The target was a bacterial transferase hexapeptide repeat protein.

Target sequence: MEKTYYQAPTAAVLGDVELGDGVSVWFSSVVRGDENRIKIGNQTNIQENCTVHVEEGHPVLVGERVTVGHNTILHGCTIGDETMIGMGSIIMNGAEIGTHCFIGAGSLVTEGTVIPDGSLAFGRPAKVVRPVTEVEIRHIRESSRYYVETAQNHLIEKKS

Starting minibinder sequence: MYKDLTEKEKKELRDEYGDPEYRAYLDEQEEYAKAAGDPRYENFIRFLKEVGQELFEEEEKEEQ

Structure prediction before any mutation:
Amino acid sequence: MEKTYYQAPTAAVLGDVELGDGVSVWFSSVVRGDENRIKIGNQTNIQENCTVHVEEGHPVLVGERVTVGHNTILHGCTIGDETMIGMGSIIMNGAEIGTHCFIGAGSLVTEGTVIPDGSLAFGRPAKVVRPVTEVEIRHIRESSRYYVETAQNHLIEKKS
Amino acid sequence: MYKDLTEKEKKELRDEYGDPEYRAYLDEQEEYAKAAGDPRYENFIRFLKEVGQELFEEEEKEEQ
Repeated sequence: MEKTYYQAPTAAVLGDVELGDGVSVWFSSVVRGDENRIKIGNQTNIQENCTVHVEEGHPVLVGERVTVGHNTILHGCTIGDETMIGMGSIIMNGAEIGTHCFIGAGSLVTEGTVIPDGSLAFGRPAKVVRPVTEVEIRHIRESSRYYVETAQNHLIEKKS
Repeated sequence: MYKDLTEKEKKELRDEYGDPEYRAYLDEQEEYAKAAGDPRYENFIRFLKEVGQELFEEEEKEEQ
């Protein structure tokens, strides 16, 4: 059975990991489900140099059409559908980020923090500052679409 | 960049731009995008800044 997701040559995906259709895992990223499970929903992108890791009691569950920006750490957290995790962010054990959220680049979401659905949050530590806007949600959807298409081009080139 | 903005979207962009903390956030976001070489995110942030400023300035003129 052929893969329905893209894994860049320099990415490592190890252990108990489920990658949905249209998922992409980009260069130098490590997705390591050794102490618990990792699930990445359809059409989600894990950009370059990300670490996705778990520990006992803290799986990683990422929804559909999520963008995980460059150099992000996801450690034992849950992320809802159609959410943007801005580049350079750190999302720690037990953090729960809802659906339709926009987490600004460079944010630290501390252990056990709950960011409700539809929130714009940023900072170190990240704080919810307002509801996410329709333009922000459109950007998230366009980002997902872009990465699905770009990854598909890599899959075609790899086969030929 | 984003075509066919609704009136709700215009209001959101205008109102947000009026907040100096948000403007500082946008400046920081643009710097992250430049450092990473991410033109798609950079273009999005510039759109928020440019259109928000334009709409905000239009409202101020109408109030005079």

All structures and binding effects described here were predicted computationally, and none is an experimental measurement.

Round 1 combined the binder mutations L13E, Y41R, F47L and L48M, and the variant ranked far worse than the starting design, which remained the reference. In the binder's third helix, Y41 had packed against target M87 and F102, while L13, F47 and L48 had grazed target V135. The variant could not be placed reliably on the target. Putting charges at two hydrophobic positions may have been costly, but no single mutation could be blamed.

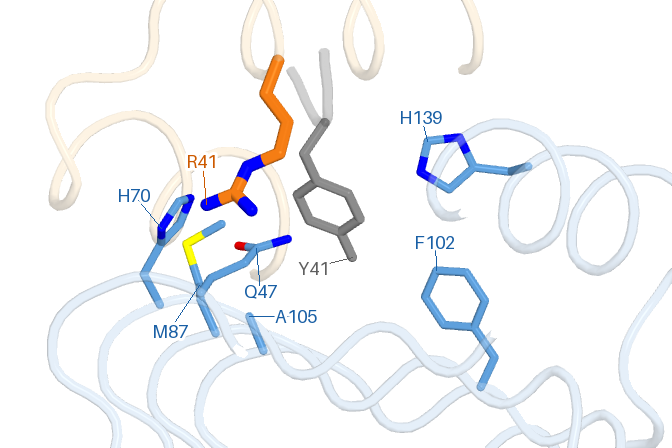
Binder Y41R is overlaid on the earlier pose near target M87 and F102, with the old side chain gray, the new one orange and target residues blue. Dashes in these pictures mark polar contacts in a single prediction; a bond that most other predictions lack is treated as absent in the text.

In round 2, Y22L outperformed the reference in silico and was carried forward. This second-helix tyrosine had hydrogen-bonded to target R130, whereas leucine rested against target F122. Binder Y25 also gained contact with target L120, although binder E16 stopped packing against R130. Nonpolar contact with the target's strands apparently outweighed the lost hydrogen bond.

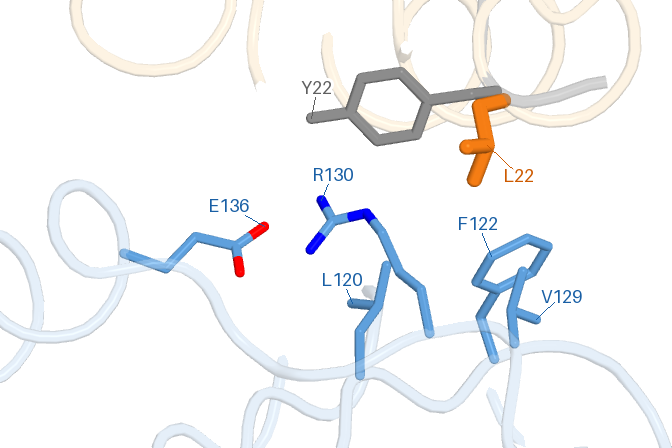
Binder Y22L is shown with target L120, F122 and R130.

Predicted binding fell sharply with D38M in round 3. From the loop between the binder's second and third helices, D38 had hydrogen-bonded to target H70 and packed against H70 and M87. Methionine kept the packing but lost the bond, and binder A36 lost contact with M87. The site therefore seemed to need a good hydrogen-bond acceptor.

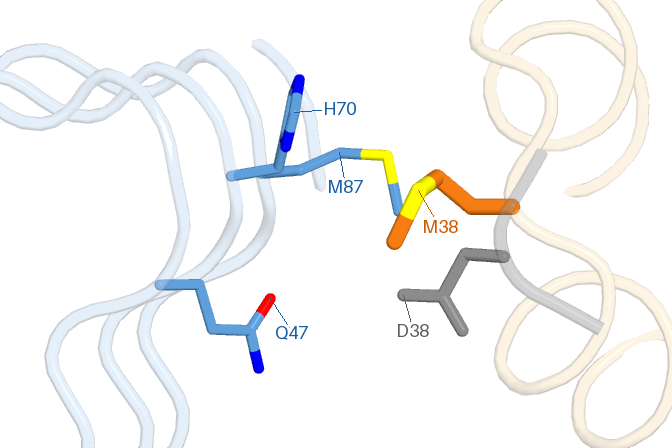
Binder D38M appears beside target H70 and M87.

Round 4 tested F44Y, which ranked about level with the reference and was not retained. In the third helix, phenylalanine had contacted target F102, V135, E136 and H139, while tyrosine kept only H139. The narrower contact carried no evident penalty, and the added hydroxyl brought no benefit.

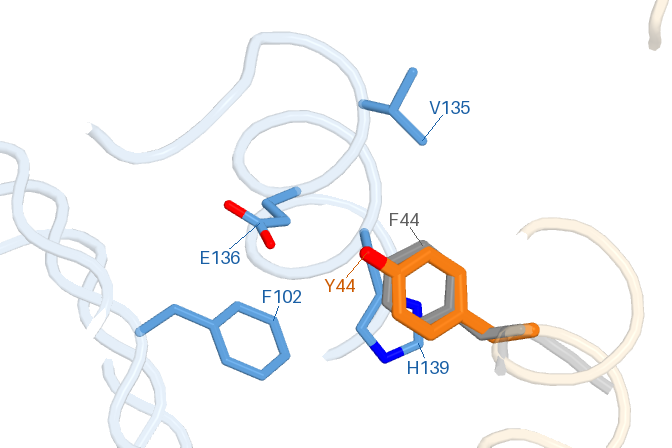
Binder F44Y is drawn with target F102, V135, E136 and H139.

With E16T in round 5, predicted binding improved, and the variant became the reference. This first-helix glutamate had formed a salt bridge with target R130 but also lay near the negatively charged target E136. Threonine hydrogen-bonded to R130 without carrying a charge, which probably relieved repulsion. Binder K8 also gained packing against target E134, and binder E12 a hydrogen bond to its backbone.

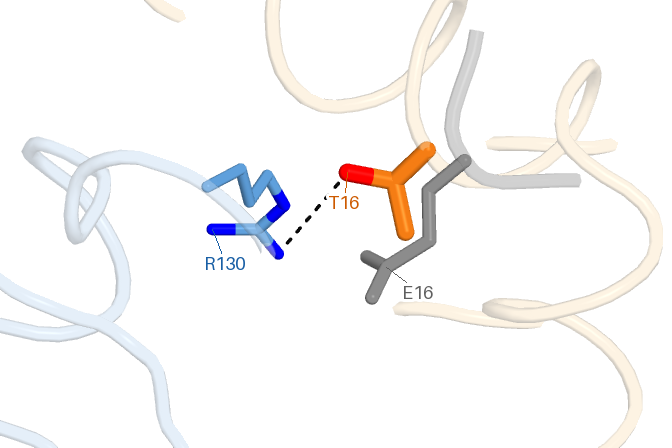
Binder E16T is shown next to target R130.

E21K, in round 6, left predicted binding essentially unchanged and was not adopted. The second-helix glutamate had only brushed target F122 and V129, and lysine packed against F122. Tolerance of a charge reversal suggested that this position was peripheral.

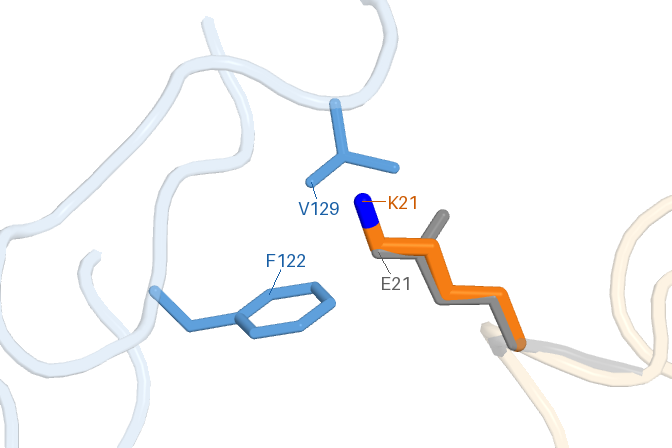
Binder E21K appears with target F122 and V129.

In round 7, K8L came out far behind in the prediction. From the first helix, lysine had packed against target E134 and formed a salt bridge with it. Leucine, which cannot pair with a carboxylate, made only marginal contact with target H139. The binder shifted and its T16 lost the hydrogen bond to target R130, suggesting that the salt bridge helped position the helix.

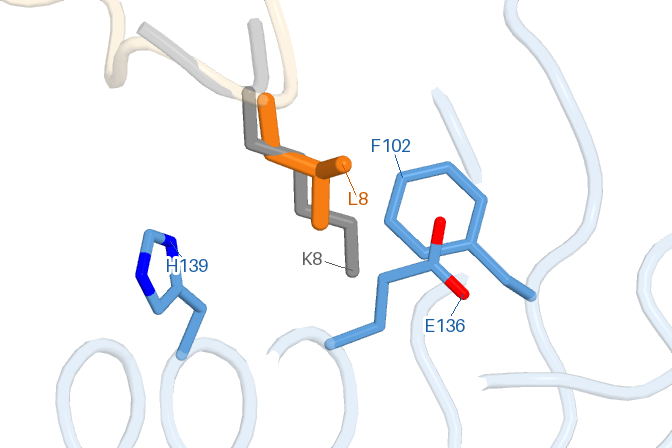
Binder K8L is shown near target F102, E136 and H139, with the old binder overlaid on the new pose.

Round 8 introduced Y32F, which performed on a par with the reference in silico and did not replace it. Both rings packed from the second helix against target M87, A105 and G106. The hydroxyl appeared dispensable on this largely nonpolar patch.

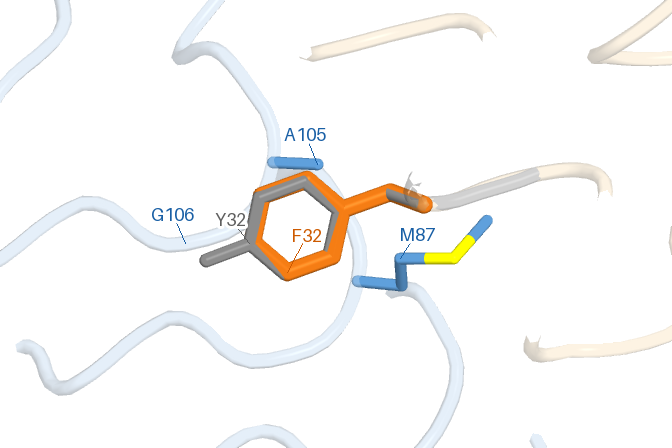
Binder Y32F is drawn with target M87, A105 and G106.

L5D, L13V, D38Y and L48D together ranked far worse in round 9. Binder D38 had supplied the hydrogen bond to target H70, and all three leucines had lightly touched target V135, with L5 also near R138. No reliable binding pose emerged. The result was consistent with the earlier cost of replacing D38, though exchanging two leucines for aspartates might also have disturbed the binder's fold.

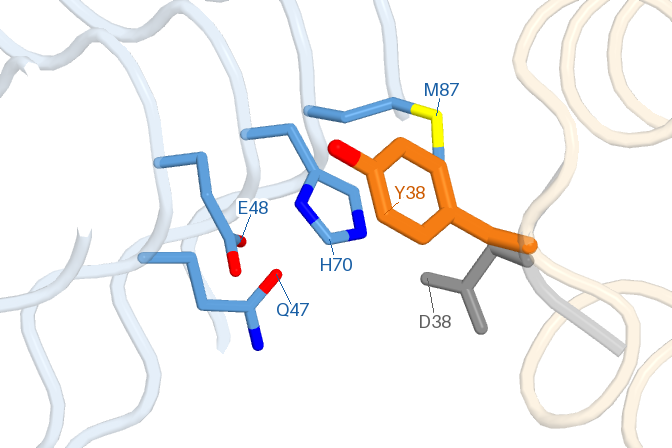
Binder D38Y is overlaid on the earlier pose near target H70 and M87.

In round 10, Y25W greatly underperformed the reference in silico. The second-helix tyrosine had packed against target G104, L120 and F122. The larger tryptophan preserved these contacts and reached target F102 as well, so the contacts did not explain the decline.

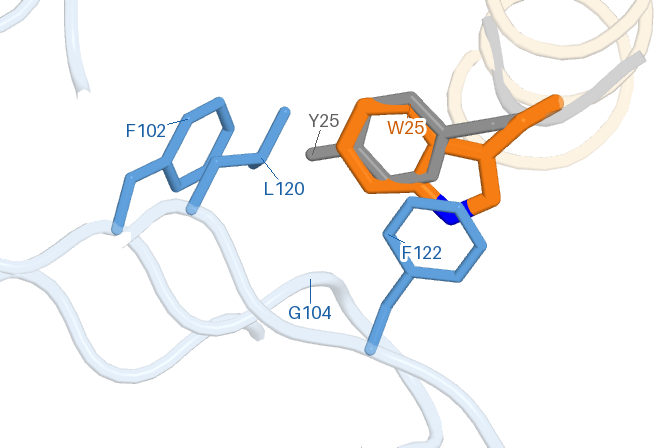
Binder Y25W is shown with target F102, G104, L120 and F122.

Round 11 tested E12K, and predicted binding was strongly reduced. This first-helix glutamate had packed against target T133 and hydrogen-bonded to the E134 backbone. Lysine instead bonded to the backbone of target V132 and packed against P131 and T133. Binder E9 took over the E134 backbone bond but lost contact with target V135, and binder K8 lost its salt bridge to E134. New packing by binder L5 and L13 apparently did not compensate.

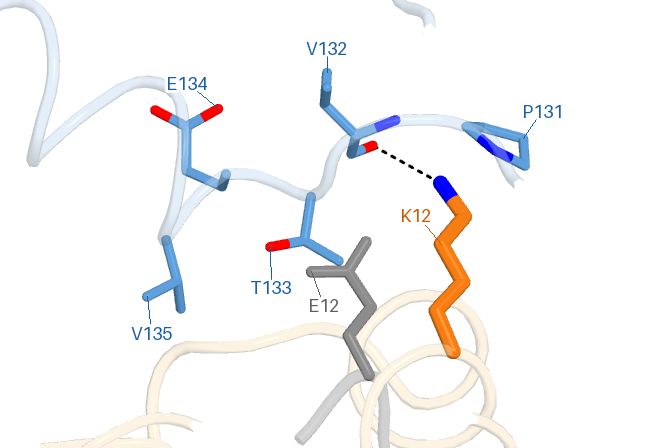
Binder E12K appears alongside target P131, V132, T133 and E134.

The round 12 variant, carrying T16N, Y25F, Q29E and Y32F, came out behind in the prediction. The mutated residues kept their contacts, including the hydrogen bonds from position 16 to target R130 and from position 29 to the target A105 backbone, and F25 added target F102. Elsewhere, binder Y41 gained target M84, but binder L22, D38 and F44 stopped packing against target F122, M87 and F102, respectively. These scattered losses may explain the decline. Only Y32F had been tested alone, with little effect.

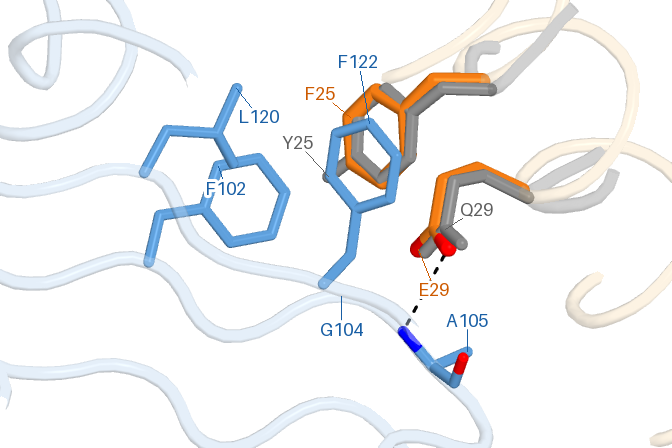
Binder Y25F and Q29E are drawn with target F102, G104, A105, L120 and F122.

Round 13 brought together E9Q, L22I, Y25W and R40N, and the combination ranked far worse. Binder E9 had formed a salt bridge with target R138 and packed against E134 and V135, whereas neutral glutamine only skimmed E134. At binder position 40, the shorter asparagine gave up arginine's packing against target Y146. Binder I22 still contacted target F122, and W25 again reached F102. Either loss could have contributed, but Y25W alone had already caused a large drop.

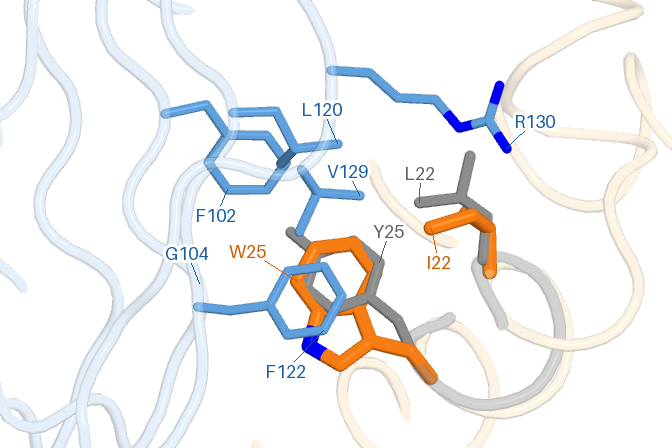
Binder Y25W and L22I are shown with target F102, G104, L120 and F122.

Predicted binding barely changed with Y32I in round 14, and the reference stood. Isoleucine kept contact with target M87 and A105 but not G106, and binder A36 lost contact with M87. An aromatic ring thus seemed unnecessary at position 32.

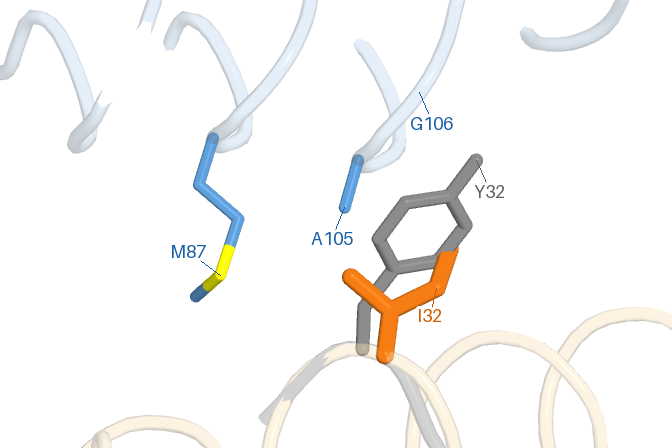
Binder Y32I appears with target M87, A105 and G106.

In round 15, E12I underperformed in silico by a wide margin. Isoleucine packed against target R130 and T133 but could not reproduce glutamate's hydrogen bond to the E134 backbone. As with E12K, binder E9 took over that bond and lost target V135, while binder K8 lost its salt bridge. The same pattern with two dissimilar replacements suggested that the glutamate itself held this network in place.

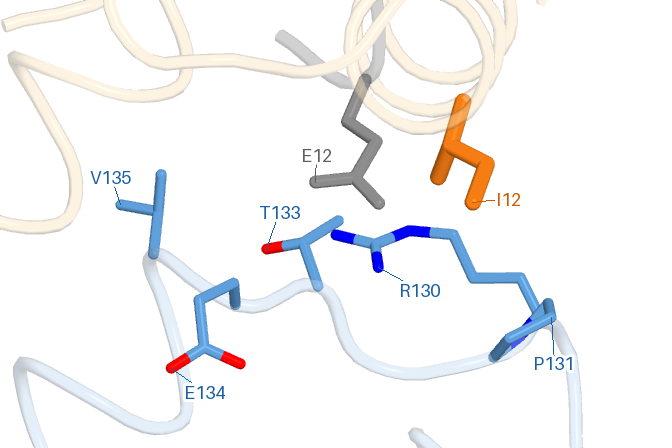
Binder E12I is drawn near target R130, T133 and E134.

Round 16 combined Y25W, Y32F, V51E and E59W, and the variant came out ahead in the prediction, becoming the reference. Binder W25 again added target F102, and F32 kept the tyrosine's contacts. Positions 51 and 59, in the third helix, had no consistent target contact before or after. Binder Y2 gained packing against target V135 and R138 and a hydrogen bond to the H139 backbone. Because Y25W alone had been strongly unfavorable and Y32F neutral, the gain appeared to depend on the combination, possibly through indirect effects of the third-helix mutations.

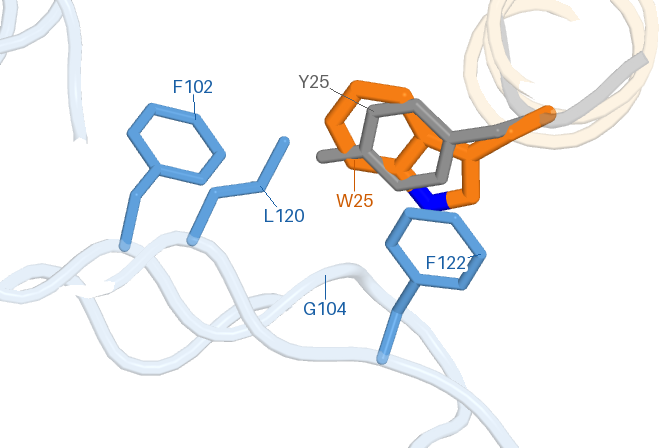
Binder Y25W is shown against target F102, G104, L120 and F122.

A33L, in round 17, ranked far worse. The second-helix alanine had made only slight contact with target M87, and with leucine no dependable pose was obtained. The larger side chain may have crowded the interface or the binder's own helices.

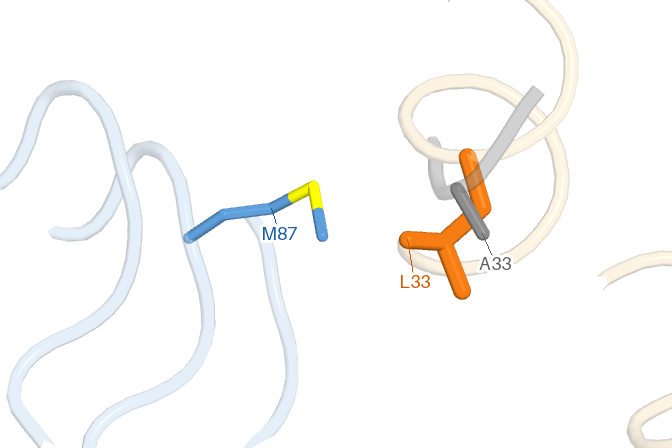
Binder A33L is overlaid on the earlier pose beside target M87.

The best design overall was the round 16 variant, carrying E16T, Y22L, Y25W, Y32F, V51E and E59W. It ranked far better than the starting design, and its interface was predicted with confidence.

Final minibinder sequence: MYKDLTEKEKKELRDTYGDPELRAWLDEQEEFAKAAGDPRYENFIRFLKEEGQELFEEWEKEEQ

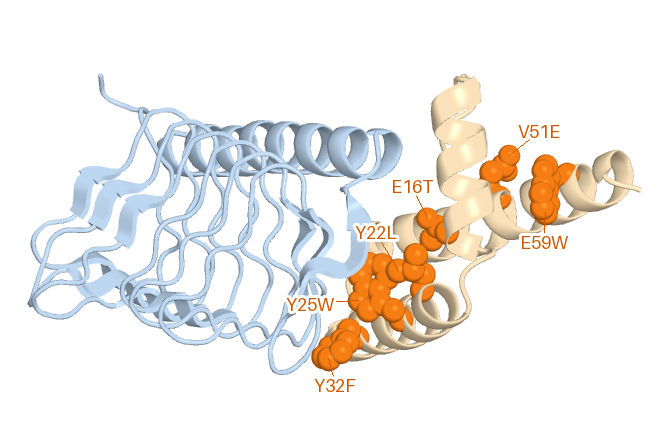
The final complex is shown with the target pale blue, the binder pale orange and the side chains that differ from the start as orange spheres.

Overall, the predictions favored a hydrophobic center held by specific polar contacts. At the center, binder L22 and an aromatic residue at 25 covered the target strands around F122. Position 32 accepted tyrosine, phenylalanine or isoleucine against target M87 and A105, and binder Y41 and F44 lay against target F102. Among the polar contacts, the predictions favored lysine at 8 and glutamate at 12 for target E134, aspartate at 38 for target H70, and neutral threonine at 16 for target R130. Binder E9, Q29 and R40 also engaged target R138, A105 and Y146, respectively, but were never varied alone.

The predictions disfavored nonpolar replacements at binder positions 8, 12 and 38, a charge reversal at 12, and the added bulk of leucine at 33. Tryptophan at 25 was favored only alongside Y32F, V51E and E59W, so extra contact with this target did not by itself improve predicted binding.